Student: How does this 80-residue minibinder sit on its target, a Cellvibrionales methylated-DNA--[protein]-cysteine S-methyltransferase?

Target: MQIKILSPLGPISLASFEGKITRLQFIRQRVPHPNIKNRDSTARDSLIIQQARLQLLEYFNGKRQEFNLPLFLQGTEFQNDAWTIIKEIPYGETRSYTWQCDAIKRPRGQRAVGAANSKNPLPIFIPCHRIIAKNGALKSYIGGANVKKRLLLHEKFFNSQKNTGLPLDESFSR

Starting binder: MIKQVRVIANDGQTFLALAYWDEDEKEWIAFLANLSDFEKLDPENQRFYLEIQENDDIPLDELIEIAKSYGYKVEIIENQ

Here is the predicted structure of the unmutated complex.
Amino acid sequence: MQIKILSPLGPISLASFEGKITRLQFIRQRVPHPNIKNRDSTARDSLIIQQARLQLLEYFNGKRQEFNLPLFLQGTEFQNDAWTIIKEIPYGETRSYTWQCDAIKRPRGQRAVGAANSKNPLPIFIPCHRIIAKNGALKSYIGGANVKKRLLLHEKFFNSQKNTGLPLDESFSR
Amino acid sequence: MIKQVRVIANDGQTFLALAYWDEDEKEWIAFLANLSDFEKLDPENQRFYLEIQENDDIPLDELIEIAKSYGYKVEIIENQ
């Protein structure tokens, strides 16, 4: 099952198969699409896609910092390791390519993790935009450098609002 | 280094934009930073949203000009 949604980053498409989210694509970037047909969609795939759409809506409105979705990662062992460790980076924070290499025990693999990140099938859900160079430079990104910058600015802005937000109501429990 | 821009539509719908300084272009570049439920937006607001969102790297002055062309109010909020 596949749908398109509008976002602050432009149009994006979401795909699901066998009850998992399989792909998020920025429409401007030409990317091979999976061979998934609507007649192969199920009630489970329809539900999962709507959950992903709603969680993205919350994310872009600053109401969600983490995603709770069944994701399918289909890459090499190295790619899957590189993508999996990115999920450890907290919302509104960044880490270096060196950090990513160290975390997956591949020293001096900065070029290889950069290449893996540029092939991330689930950007935003797997927040590879949070990996930047040590000097702060934004390298390539699957959606383009402007999309990466917008994601980082978005998260920085909403994270600062949460840190400067009003005290919690006593009736609003933890 | 970041400007917060609030756009207030005629029906009271608000949009948040963020602007940053582009060193290469020597200008402020803006983008819509939040998402309203697009299908629930009034058709005029849908048209505004699409016009801003489908542009790459819109200058802040152009975003303001577009908002004003819809009759929308624009407030720039300087964060320290």

Tutor: The structures and binding effects here are all predictions, not experimental findings. The binder's I2, Q4, L16, L18, Y20 and F31, mostly on strands, cover a target helix bearing K149, R150, L153, F157 and F158. Its A33 backbone hydrogen-bonds to target H154. Binder L35 nestles against target P8, L57 and F60, while F38, Y49 and L50 surround target L6. Each variant is compared with the template, the best design so far.

Student: Is binding gained or reduced with A33T?

Tutor: Neither; it's predicted to be about unchanged. This loop threonine hydrogen-bonds to target H154 and touches F158, but alanine's backbone bond goes, as does binder L16's contact with target F157. The changes may cancel, and the template stays.

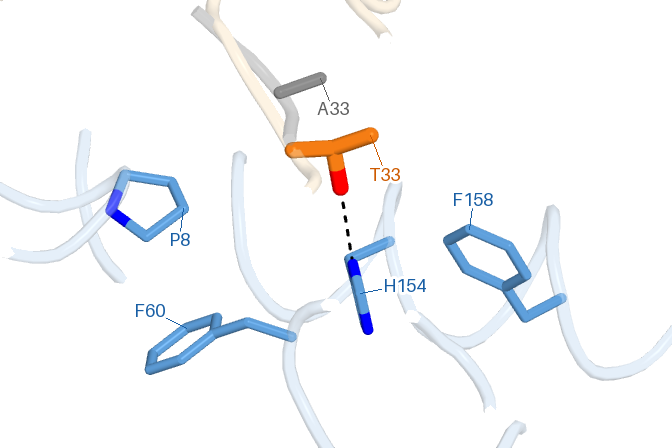
A33T near target P8, F60, H154 and F158, with the old side chain gray, the new orange and target residues blue. Each close-up shows one of several predicted models, with close polar atoms joined by dashes; the discussion ignores those that don't recur across predictions.

Student: Does I2F with F38R make a better binder?

Tutor: No, a poorer one is predicted, with no reliable pose. These loop residues originally touch target L153 and L6, respectively. A bulky ring might crowd the first, or a charge might suit the second badly; the pair can't tell us which.

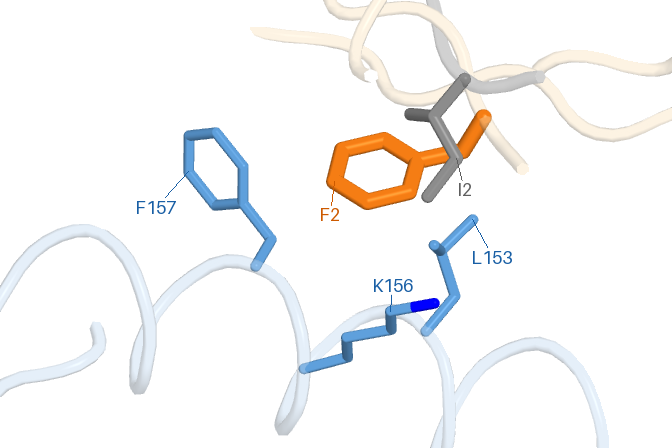
I2F near target L153, K156 and F157.

Student: Would I2L alone compromise the hold?

Tutor: Unlikely; the modelled hold stays about the same. Leucine, similarly sized and nonpolar, meets target L153 as isoleucine does. It isn't adopted.

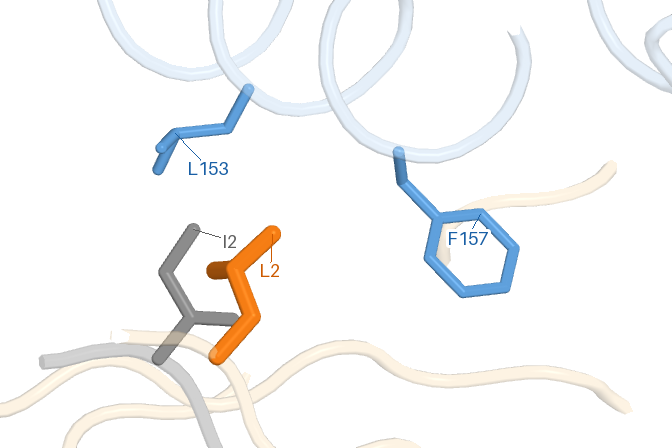
I2L beside target L153 and F157.

Student: Should the I77R variant bind worse?

Tutor: No, it's expected to bind better, and becomes the template. Neither residue at this fourth-strand position touches the target consistently. Binder Q53 gains a hydrogen bond to target P8's backbone, but the contacts don't show how arginine helps.

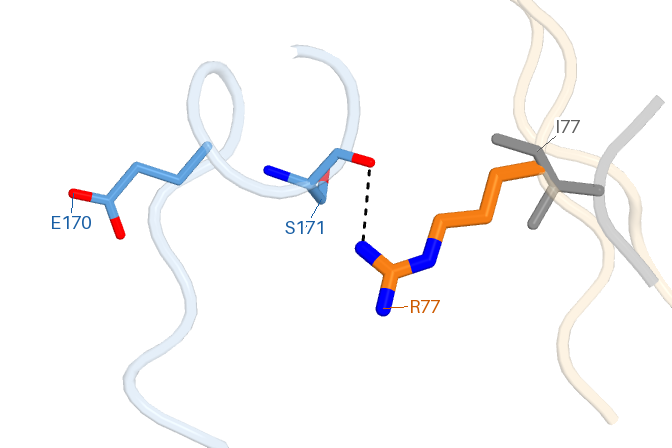
I77R with target E170 and S171.

Student: On this template, does I2L weaken or strengthen the grip?

Tutor: Neither, the predicted grip is essentially unchanged. Leucine keeps target L153 and also reaches F157, apparently to little effect. I2 stays.

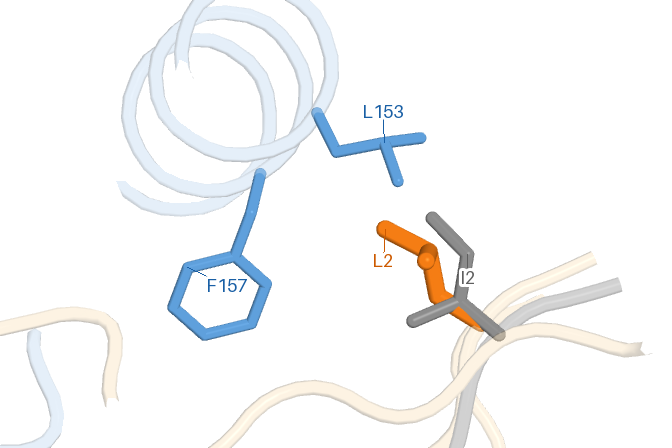
I2L next to target L153 and F157.

Student: Is binding gained or reduced with A33S?

Tutor: Greatly reduced in the prediction, with no trustworthy pose to replace alanine's backbone bond to target H154. Threonine is tolerated, so a hydroxyl alone can't be the trouble. Serine may be too polar without threonine's methyl group.

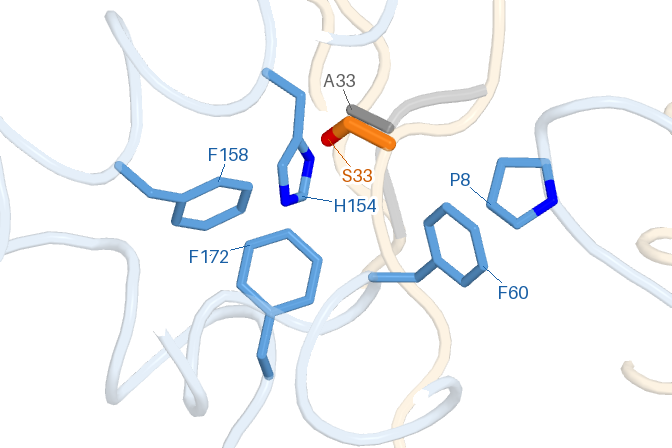
A33S with target P8, F60, H154, F158 and F172.

Student: Does Q4E with L35M make a better binder?

Tutor: Yes, a better one is predicted, and both enter the template. Glutamate on the first strand lies against target F157, as glutamine does. Methionine retains leucine's contacts with target S7, P8 and L57 and its backbone bond to N61, adding I5 and F60. Its longer, flexible chain may fill that nonpolar patch better, though neither substitution is tested alone.

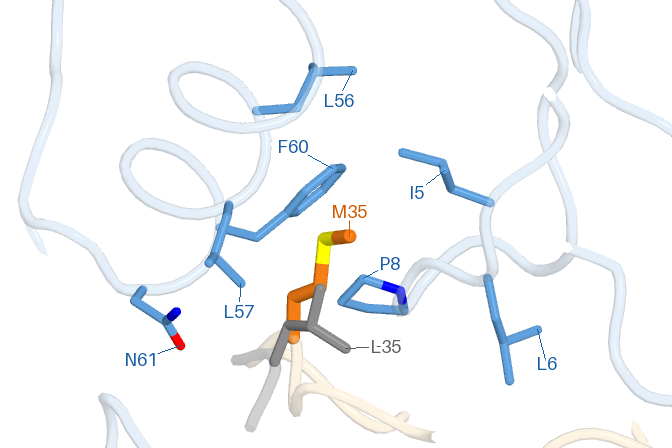
L35M among target I5, L6, P8, L56, L57, F60 and N61.

Student: Would D56E compromise the hold?

Tutor: Unlikely; the computed hold is much the same. Both versions of this loop residue bond to target R150 through their backbone, so side-chain length probably matters little. D56 remains.

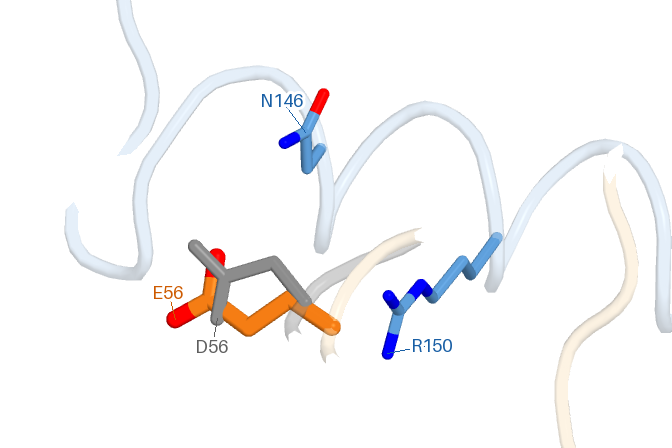
D56E near target N146 and R150.

Student: Should the G12D variant bind worse?

Tutor: Yes, far worse by prediction, and no dependable pose emerges. This second-strand glycine has no lasting target contact, so the contacts offer no explanation. Aspartate might disturb the binder's own fold.

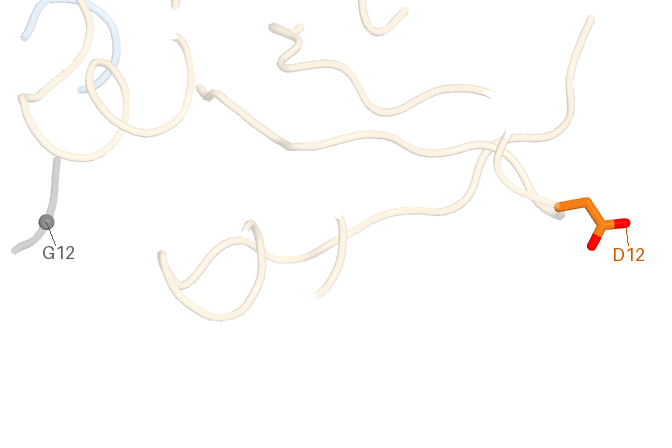
G12D laid onto the earlier design's pose, with no target residue close enough to draw.

Student: Does A33L weaken or strengthen the grip?

Tutor: It weakens the modelled grip. Leucine touches target H154, F157 and F158, and binder L18 gains target L153, but the backbone bond to H154 disappears. Binder I2, L16 and Q53 also lose their links to target K156, F158 and P8, respectively. The larger side chain may push its neighbors out of place.

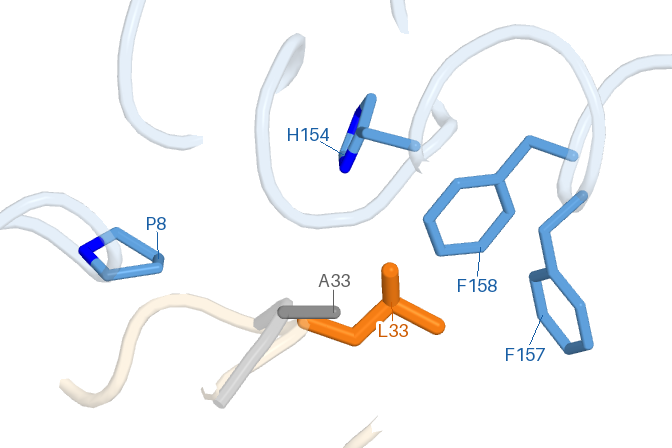
A33L against target P8, H154, F157 and F158.

Student: Is binding gained or reduced with I2L, E4D and G12N together?

Tutor: Neither; predicted binding is similar, so the template stands. Leucine keeps target L153 but loses K156, aspartate still meets F157, and asparagine only grazes S171 and R174. Binder position 12 can apparently take a side chain, at least in this combination, so aspartate's problem there may be charge.

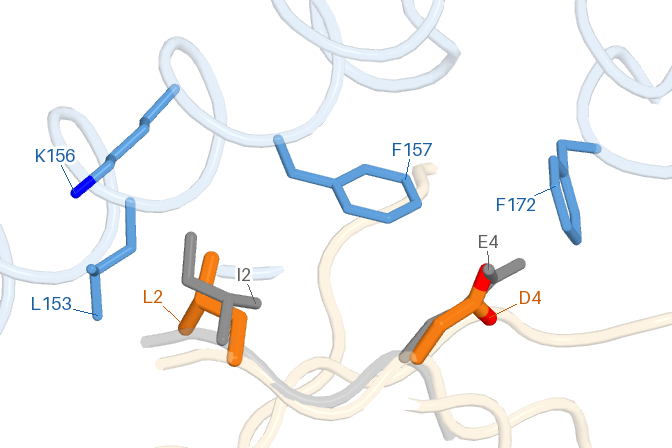
I2L and E4D with target L153, K156, F157 and F172.

Student: Does Q80N make a better binder?

Tutor: No, the two are predicted to be on par. Neither amide stays in touch with the target from the binder's tail, and binder M35 loses target S7 at no evident cost. Q80 stays.

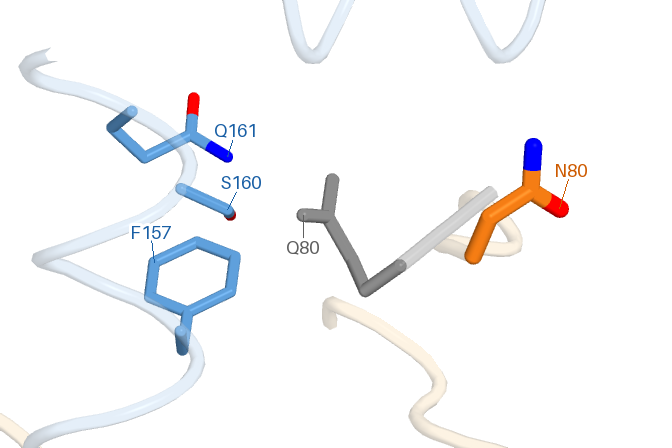
Q80N with target F157, S160 and Q161.

Student: Would D57K compromise the hold?

Tutor: Unlikely; the hold is expected to tighten, and this becomes the template. In the starting design, this loop aspartate hydrogen-bonds to target N146 and forms a salt bridge with R150. By now it only brushes them, as does lysine. There is thus little to lose, but the contacts don't explain the gain.

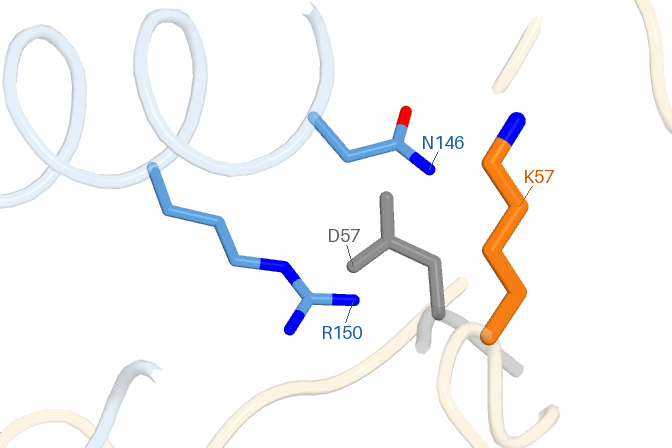
D57K near target N146 and R150.

Student: Should A33T on this template bind worse?

Tutor: No, it's predicted to bind better, and is carried forward. Threonine now keeps the backbone bond to target H154 and adds another hydrogen bond to it. Having both, rather than trading one for the other, may be why it helps this time.

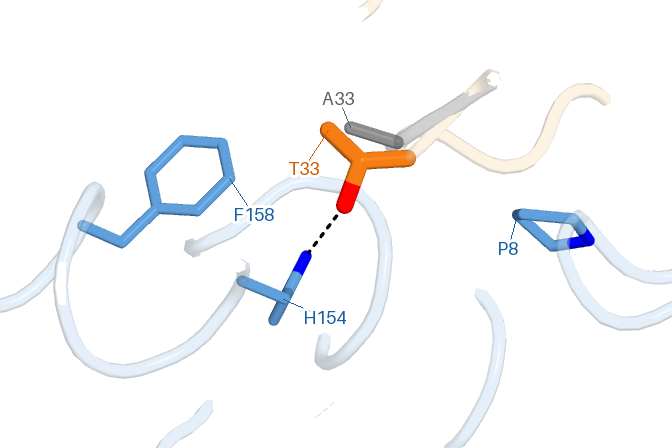
A33T beside target P8, H154 and F158.

Student: Do A17F, D37E and F38Y together weaken or strengthen the grip?

Tutor: They strengthen the computed grip, and all join the template. Position 17, on the second strand, has no regular target contact either way. In the loop, the longer glutamate keeps the salt bridge to target R53 and also reaches L57, while tyrosine preserves an aromatic ring against L6. Binder L32 gains contact with target P8 and a backbone bond to R150, though binder Y49 and Q53 lose hydrogen bonds to the backbone of target S7 and P8. No single substitution can take the credit.

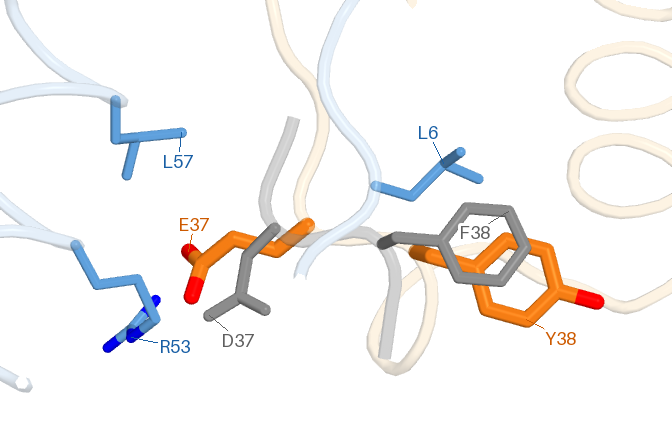
D37E and F38Y with target L6, R53 and L57.

Student: Is binding gained or reduced with Y20F and K57L?

Tutor: Neither; it's about level in the prediction, so neither is kept. Phenylalanine rests on target K149 and L153 like tyrosine, suggesting the ring matters more than the hydroxyl. Leucine contacts target N146 and R150, where lysine only skims N146, and binder N79 reaches target F157, all without clear benefit.

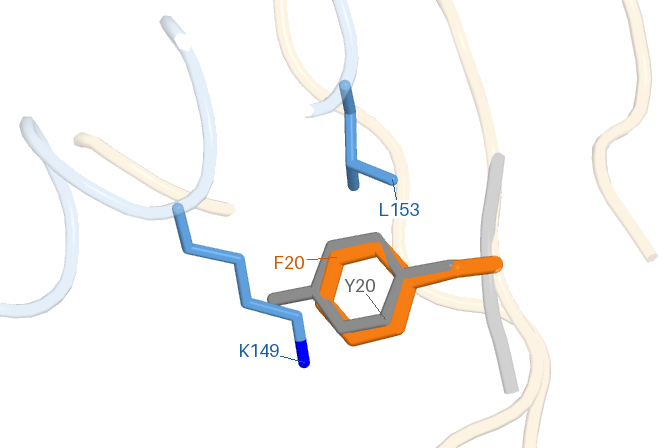
Y20F against target K149 and L153.

Student: Which design is best overall?

Tutor: The one carrying Q4E, A17F, A33T, L35M, D37E, F38Y, D57K and I77R. It's predicted to bind far better than the start, with a confidently modelled interface.

Final binder: MIKEVRVIANDGQTFLFLAYWDEDEKEWIAFLTNMSEYEKLDPENQRFYLEIQENDKIPLDELIEIAKSYGYKVEIRENQ

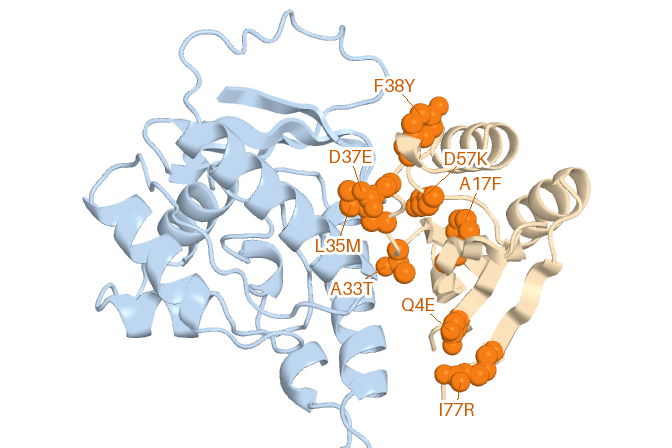
The final complex, with the target pale blue, the binder pale orange and side chains that differ from the start as orange spheres.

Student: What does this target want from a binder?

Tutor: The predictions favor nonpolar cover for the target helix around L153, F157 and F158: isoleucine or leucine at binder position 2, leucines at 16 and 18, and aromatic rings at 20 and 31. They favor threonine at 33, bonding to target H154, and backbone bonds from binder 32 and 56 to target R150 and from 35 to N61. The best design also has methionine at 35 in the patch around target P8, L57 and F60, an acid at 37 facing R53, and rings at 38 and 49 against L6. K57 and R77 are favored for unclear reasons.

The predictions argue against serine or leucine at binder position 33, aspartate at 12, and I2F combined with F38R. Extra contacts alone don't ensure a predicted gain, especially when an existing backbone bond is lost.